User: A lone phenylalanine stands out in an aspartate-rich site on a bacterial DUF2185 domain-containing protein. What does a nanobody need to bind there?

Target sequence: MIEPWPFLDPRNVAVFTTQSVLENRAPILMVTHDEDDGSWQFLDGTVPKTEDGRIMGLEEIVSKDHSILELADLPEGWMAYRQTPLSPWKRMKHGSSNYEE

Starting nanobody: QVQLQESGGGLVQAGGSLRLSCAASGNSSLLSKMGWYRQAPGKEREFVAAIWRDGMTVYADSVKGRFTISRDNAKNTVYLQMNSLKPEDTAVYYCASALGRYWGQGTQVTVSS

In silico complex, binder last:
Amino acid sequence: MIEPWPFLDPRNVAVFTTQSVLENRAPILMVTHDEDDGSWQFLDGTVPKTEDGRIMGLEEIVSKDHSILELADLPEGWMAYRQTPLSPWKRMKHGSSNYEE
Amino acid sequence: QVQLQESGGGLVQAGGSLRLSCAASGNSSLLSKMGWYRQAPGKEREFVAAIWRDGMTVYADSVKGRFTISRDNAKNTVYLQMNSLKPEDTAVYYCASALGRYWGQGTQVTVSS
Repeated sequence: MIEPWPFLDPRNVAVFTTQSVLENRAPILMVTHDEDDGSWQFLDGTVPKTEDGRIMGLEEIVSKDHSILELADLPEGWMAYRQTPLSPWKRMKHGSSNYEE
Repeated sequence: QVQLQESGGGLVQAGGSLRLSCAASGNSSLLSKMGWYRQAPGKEREFVAAIWRDGMTVYADSVKGRFTISRDNAKNTVYLQMNSLKPEDTAVYYCASALGRYWGQGTQVTVSS
């Protein structure tokens, strides 16, 4: 169990990701905190195919990559991205743009 | 801020079908992503299916090909068509919005062999 828990969202809230991230075949390179309902998406920076979408718990995704804890204060309507897992997160105000990359 | 009311649960024999409904009301931005979760006795709540306002869908692998989620945006109602039901589908099914930030009270589905 991750302590302290810095997200306002519960540990078990559902988040959107892809099969490749879930299976550790791709890194998390893009994170969105959706403006309209506060939900989260964790992506490898590519445009996901519909059949590749998966739902996980928030604590599960954080356990895969602890750098996600830095983003607990990412505001609704914002995204964070990085070029590699070793790069710092860059934040920008964004809508539902994860399908445009 | 949202209200979610499930209906359509019941007892059905294995191989049968049920259709669940979820009537939703409240802040329409919070209803953009709606879906279904389930919890069997002694197990953790698990994701079943979700649908976006634009029609995009996501399914758990255990229900793909058997369950279909749909929505009627004019009625703010989401449906789960469950076909080829198995005893392991027995659970309380919860309607949810915003990927589980808001929940209904649940409806029991029991699949007998």

Model: All structures and outcomes here are computed predictions, plausible but never measured. Numbering runs sequentially along each chain and follows no antibody scheme.

That phenylalanine is target F16, which meets binder W52, M56 and V58 in CDR2. CDR1 faces the target's acidic D34, D36 and D37, while CDR3 lies along target A14 and V15. This nanobody is the first working design, and each mutant is made from and compared with the current one.

User: The first mutant has S to H at position 29 and K to N at position 33. S29 hydrogen-bonds to the backbone of target D36, and K33 forms salt bridges with target D34, D36 and D37. Is this harmful or helpful to the complex?

Model: Harmful, by prediction, and no reliable binding pose emerges. Losing a positive charge among aspartates is a plausible cause, though the histidine may contribute.

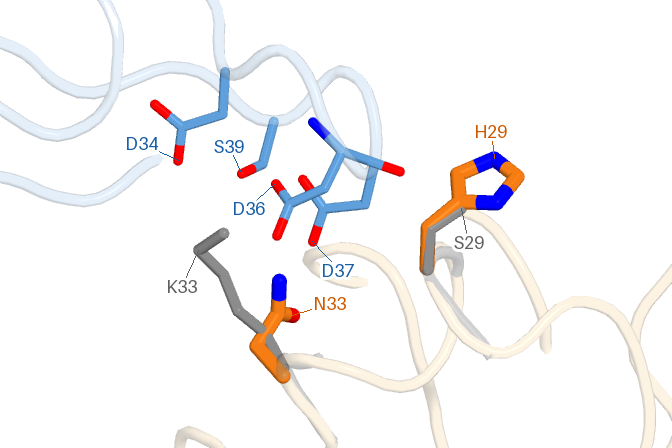
S to H at position 29 and K to N at position 33 on the earlier pose, with old side chains gray, new ones orange, and target D34, D36, D37 and S39 blue. In every panel, a dashed line is a polar contact in that particular model; the text follows the consensus of the predictions, so the two can differ.

User: Binder S32 hydrogen-bonds to target D36, and binder R101 pairs with target D9. Does binding survive S to R at position 32 and R to D at position 101 intact?

Model: No, it is predicted to weaken, and the nanobody's placement becomes uncertain. An aspartate facing target D9 probably turns attraction into repulsion, and the new arginine may be too long for its spot.

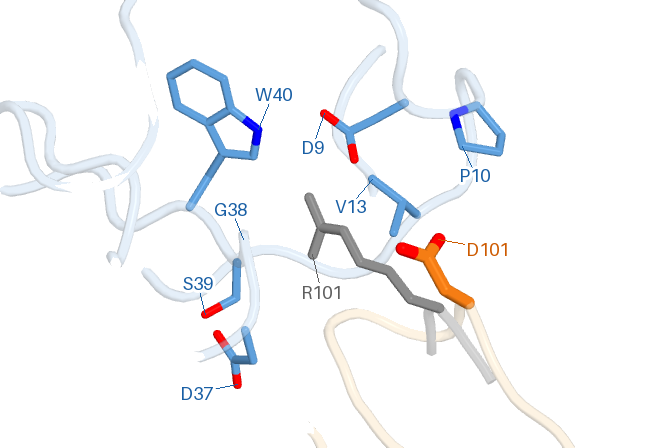
R to D at position 101, overlaid on the earlier pose near target D9, V13 and G38.

User: Binder L30 rests against target D37, near the salt bridges of binder K33. Does L to Y at position 30 with K to T at position 33 hurt binding?

Model: Yes, predicted binding suffers, with no dependable pose. Removing the lysine is again the suspect, but again it is not the only substitution.

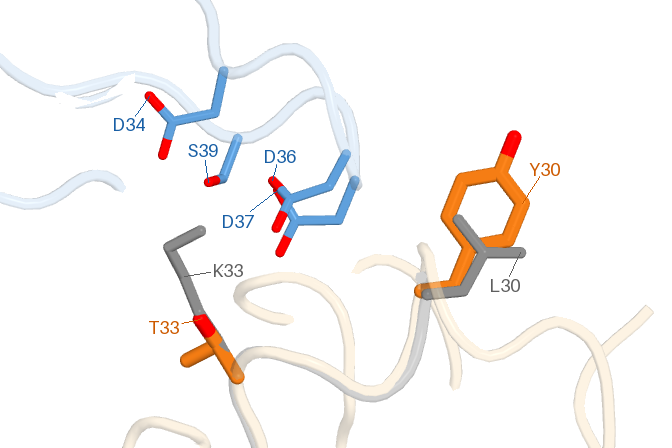
L to Y at position 30 and K to T at position 33, set on the earlier pose by target D34, D36 and D37.

User: What about S to T at position 32, which bonds to target D36, with L to R at position 99, which touches target A14, V15, S39 and I55? Harmful or helpful?

Model: Harmful in the model, which cannot place this mutant with confidence. Arginine probably suits that largely nonpolar patch poorly, since burying a charge is costly.

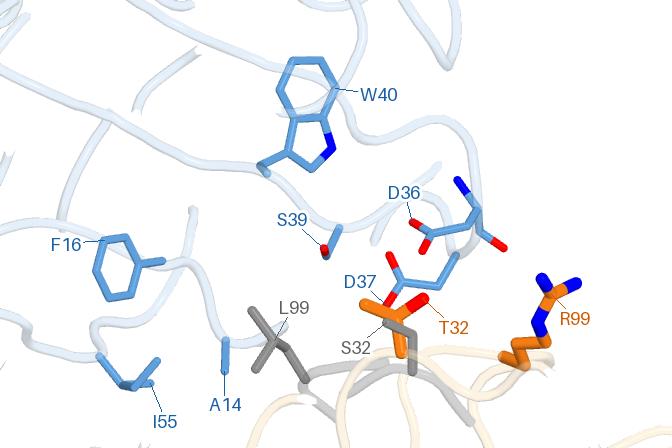
L to R at position 99 and S to T at position 32 on the earlier pose, with target A14, D36 and I55.

User: Starting from those same contacts, does binding survive S to E at position 32 and L to I at position 99?

Model: No, it is expected to weaken, and no clear pose forms. Glutamate may repel target D36, or isoleucine's branch near the backbone may fit badly.

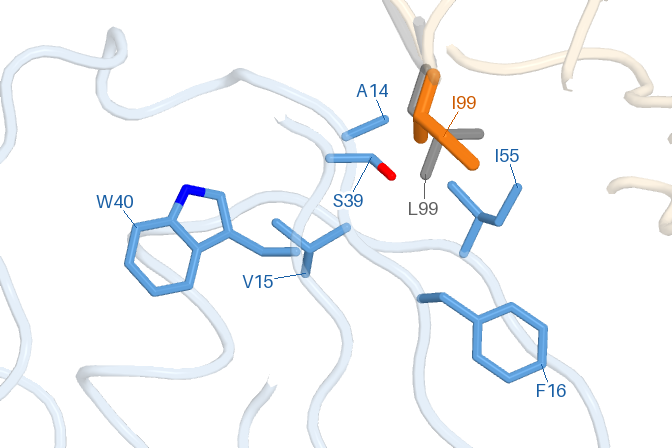
L to I at position 99, beside target A14, V15 and I55.

User: Binder A98 sits against target D37. Does A to H at position 98 hurt binding?

Model: Yes, modelled binding drops and the pose is unsettled. This substitution comes alone, which suggests there is little room for a ring here. The starting sequence remains the working design.

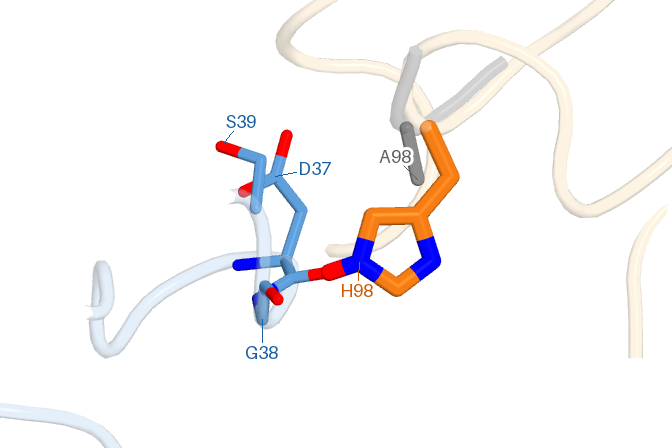
A to H at position 98, beside target D37, G38 and S39.

User: Binder S32 bonds to target D36, and binder M56 touches target F16. Is S to T at position 32 with M to F at position 56 harmful or helpful?

Model: Helpful, by a large predicted margin, and this becomes the working design. Binder F56 contacts target F16 and T50, and binder W52 gains target Y99, while binder T32 only grazes target D36. The aromatic ring plausibly covers this surface better than methionine, though neither substitution is tested alone.

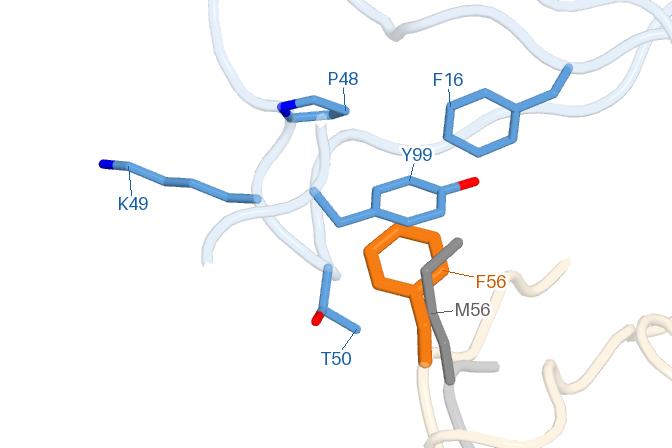
M to F at position 56, with target F16, T50 and Y99.

User: Binder L99 lies against target A14, V15, S39 and I55. Does binding survive L to M at position 99 intact?

Model: Yes, and it is predicted to improve, so M99 joins the working design. It keeps those contacts and adds target F16, while binder V58 trades target G53 for I55. A flexible, unbranched side chain probably reaches farther across the nonpolar patch.

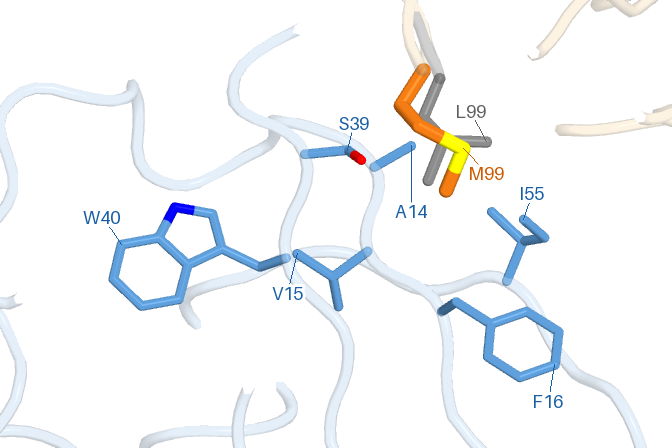
L to M at position 99, among target A14, V15, F16 and I55.

User: Binder S29 touches target D36, and binder F56 spans target F16 and T50. Does S to A at position 29 with F to L at position 56 hurt binding?

Model: Yes, computed binding is weaker. Binder A29 still touches target D36, but binder L56 keeps only target T50. Losing the ring's contact with target F16 is the likelier cause.

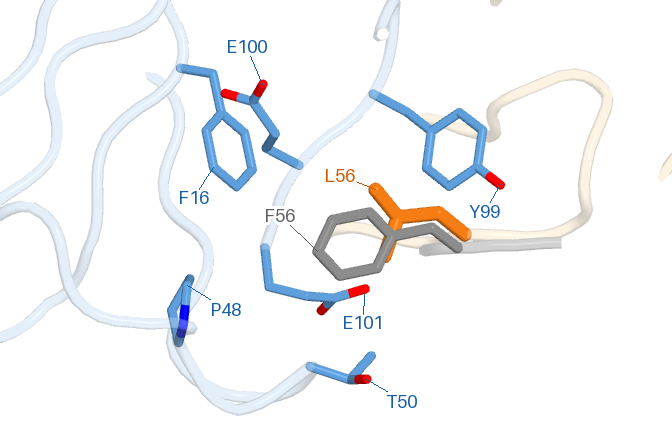
F to L at position 56, with target F16, P48 and T50.

User: Binder W52 meets target F16, and binder A98 meets target D37. Is W to F at position 52 with A to Y at position 98 harmful or helpful?

Model: Very harmful, the prediction says, leaving no trustworthy pose. Crowding at position 98 would agree with the histidine result, although the smaller ring at 52 may also cost something.

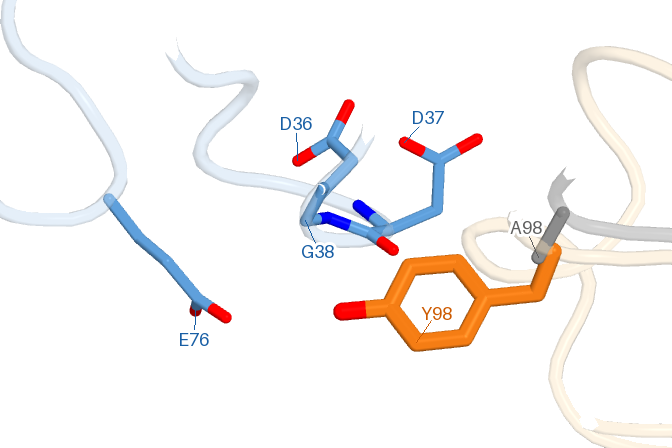
A to Y at position 98, overlaid on the earlier pose near target D36, D37 and G38.

User: Does binding survive L to R at position 30, where leucine leans on target D37?

Model: No, it is predicted to weaken sharply. Yet binder R30 keeps that contact and hydrogen-bonds to the backbone of target D36, which also gains a hydrogen bond from binder T32 and a salt bridge from binder K33. The contacts do not explain the result. The working design keeps its leucine.

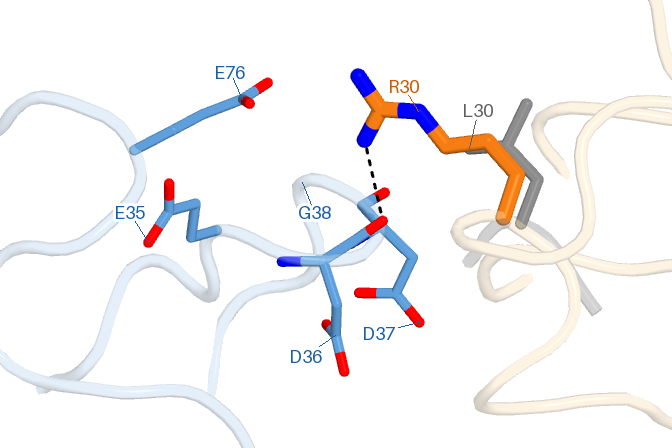
L to R at position 30, near target E35, D36 and D37.

User: Binder L30 touches target D37, and binder M99 covers the patch around target V15 and F16. Does L to M at position 30 with M to K at position 99 hurt binding?

Model: Yes, badly in the model, and the nanobody finds no definite position. Lysine resembles methionine in shape, so its charge is a likely problem, though position 30 may share the blame.

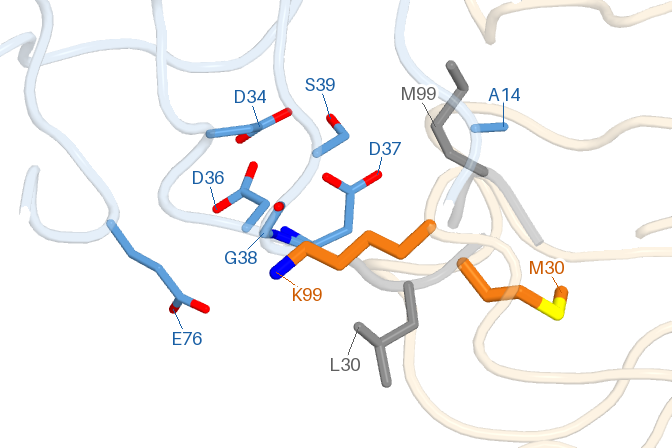
M to K at position 99 and L to M at position 30 on the earlier pose, with target A14, D37 and S39.

User: Binder F56 and M99 both touch target F16. Is F to I at position 56 with M to F at position 99 harmful or helpful?

Model: Strongly harmful by prediction, with no credible pose. Both positions stay hydrophobic, so shape seems to matter at one or both.

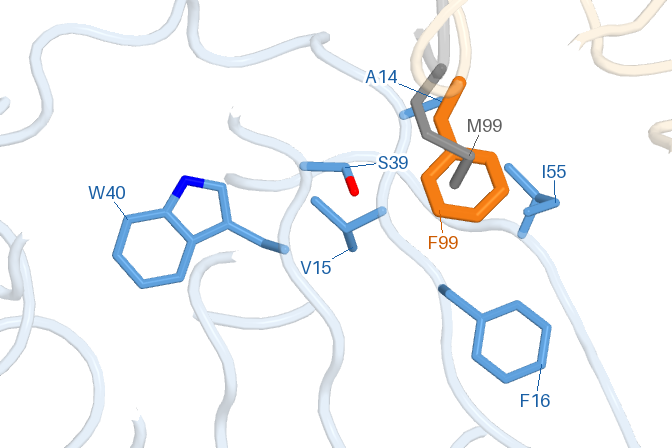
M to F at position 99, among target A14, F16, W40 and I55.

User: Binder T32 has no stable target contact, while binder V58 touches target F16, R54 and I55. Does binding survive T to P at position 32 and V to T at position 58?

Model: No, expected binding falls steeply and the arrangement is uncertain. Proline may distort CDR1, and threonine puts a hydroxyl where valine offers a nonpolar methyl.

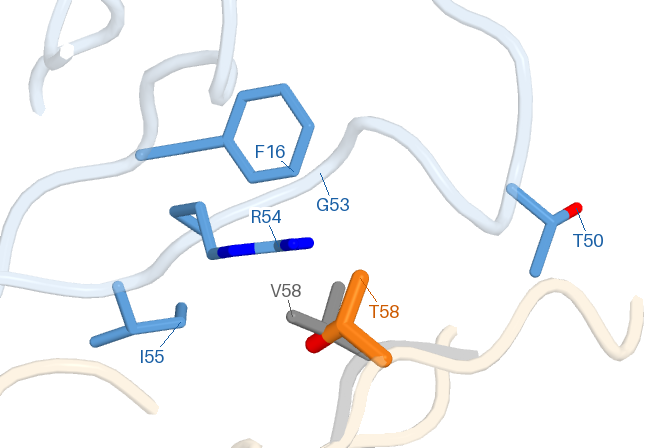
V to T at position 58, set on the earlier pose by target F16, R54 and I55.

User: Neither T32 nor D54 of the binder touches the target consistently. Does T to S at position 32 with D to E at position 54 hurt binding?

Model: No, it is predicted to help, and both enter the working design. Binder S32 regains its hydrogen bond to target D36, binder K33 recovers its salt bridge there, and binder V58 touches target G53 again. Binder E54 makes no lasting contact, so the serine is the more visible explanation, though the effects are not separated.

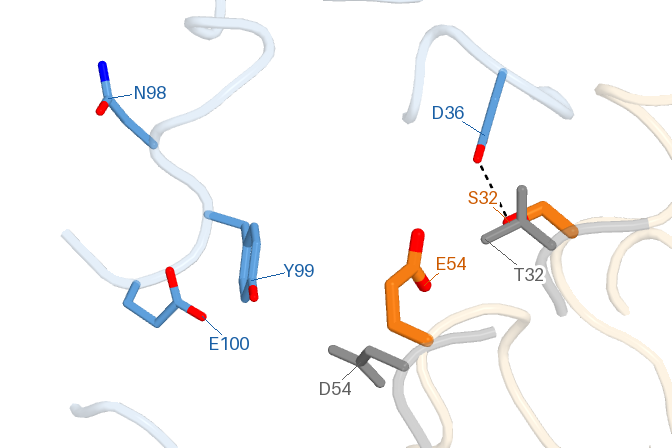
T to S at position 32 and D to E at position 54, with target D36, N98, Y99 and E100.

User: Binder S29 bonds to the backbone of target D36. Binder R101 pairs with target D9, touches V13 and bonds to the backbone of G38. Is S to Y at position 29 with R to K at position 101 harmful or helpful?

Model: Harmful, as computed. Binder K101 keeps those contacts and adds a hydrogen bond to the backbone of target D37, while binder Y29 touches target D36 without the serine's bond. That loss may be responsible, but the lysine is not cleared.

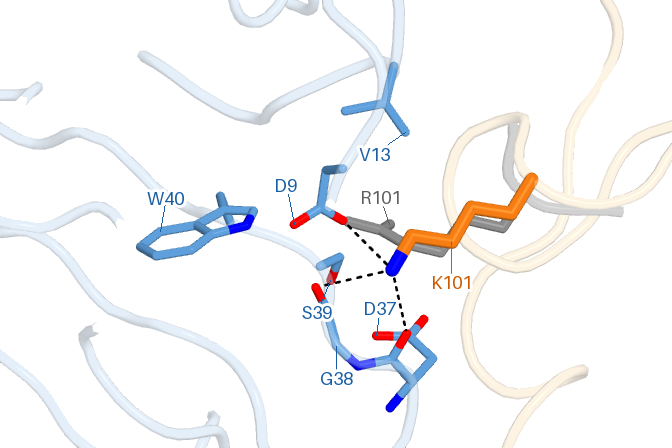
R to K at position 101, with target D9, V13, D37 and G38.

User: Binder K33 engages target D34, D36, D37 and S39, and binder A98 also meets target D37. Does binding survive K to R at position 33 and A to N at position 98?

Model: No, predicted binding is far weaker, without a settled pose. The positive charge remains, so extra bulk at either position is a reasonable guess.

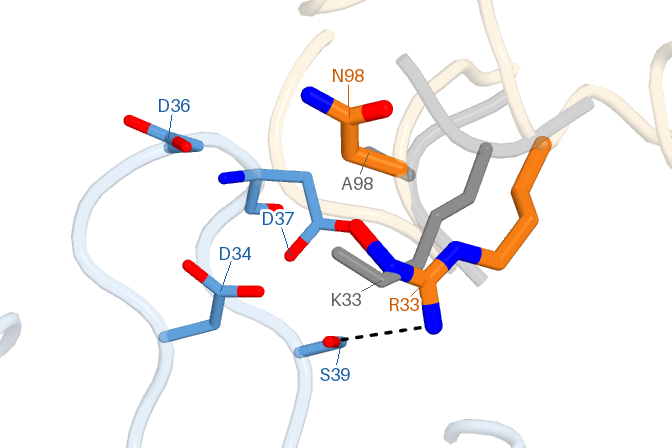
K to R at position 33 and A to N at position 98, beside target D34, D36, D37 and S39.

User: Binder F56 covers target F16 and T50, and binder M99 fills the neighbouring patch, with a backbone hydrogen bond to target A14. Does F to S at position 56 with M to Y at position 99 hurt binding?

Model: Yes, a large loss is predicted, and no convincing pose remains. Serine probably gives up the ring's packing, while tyrosine may overfill the methionine's space.

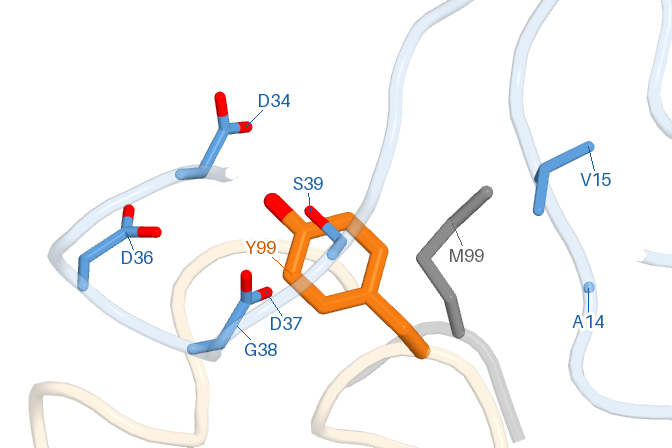
M to Y at position 99, overlaid on the earlier pose near target A14, V15 and S39.

User: Which design comes out best overall?

Model: The working design with D to E at position 54, M to F at position 56 and L to M at position 99, its position 32 back to serine. It is predicted to bind far better than the start, with a confidently modelled interface.

Final sequence: QVQLQESGGGLVQAGGSLRLSCAASGNSSLLSKMGWYRQAPGKEREFVAAIWREGFTVYADSVKGRFTISRDNAKNTVYLQMNSLKPEDTAVYYCASAMGRYWGQGTQVTVSS

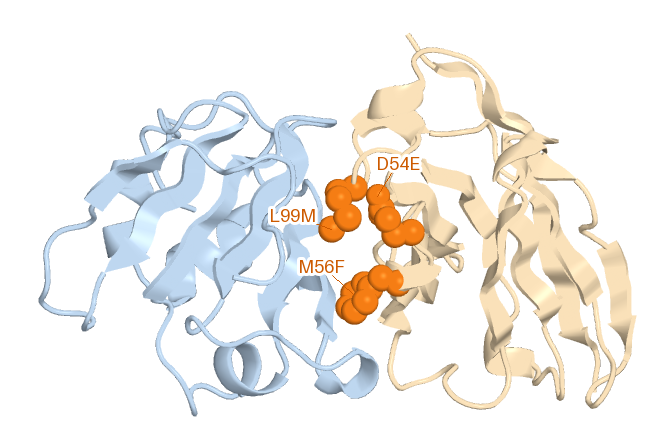
The whole final complex, with the target pale blue, the binder pale orange and the side chains that differ from the start as orange spheres.

User: What does this target want from a binder?

Model: The predictions favor well-fitted nonpolar side chains around target F16 and I55: aromatics at binder positions 52 and 56, valine at 58 and flexible methionine at 99. Only the methionine's benefit is shown in isolation. Framework Y37 and F47 extend this surface onto target A14 and I55, and framework D61 pairs with target R54, though none of these is varied.

On the acidic side, they favor binder K33 among target D34, D36 and D37, and binder R101 opposite target D9. Around those charges they prefer small hydrogen-bonding serines at 29 and 32, leucine at 30 and alanine at 98.

They argue directly against histidine at 98 and arginine at 30, so an acidic surface does not reward positive charge everywhere. With less certainty, because the substitutions come in pairs, they also argue against replacing binder K33, other bulky residues at 98, an acid at 101, losing the ring at 56, and charged, aromatic or beta-branched side chains at 99.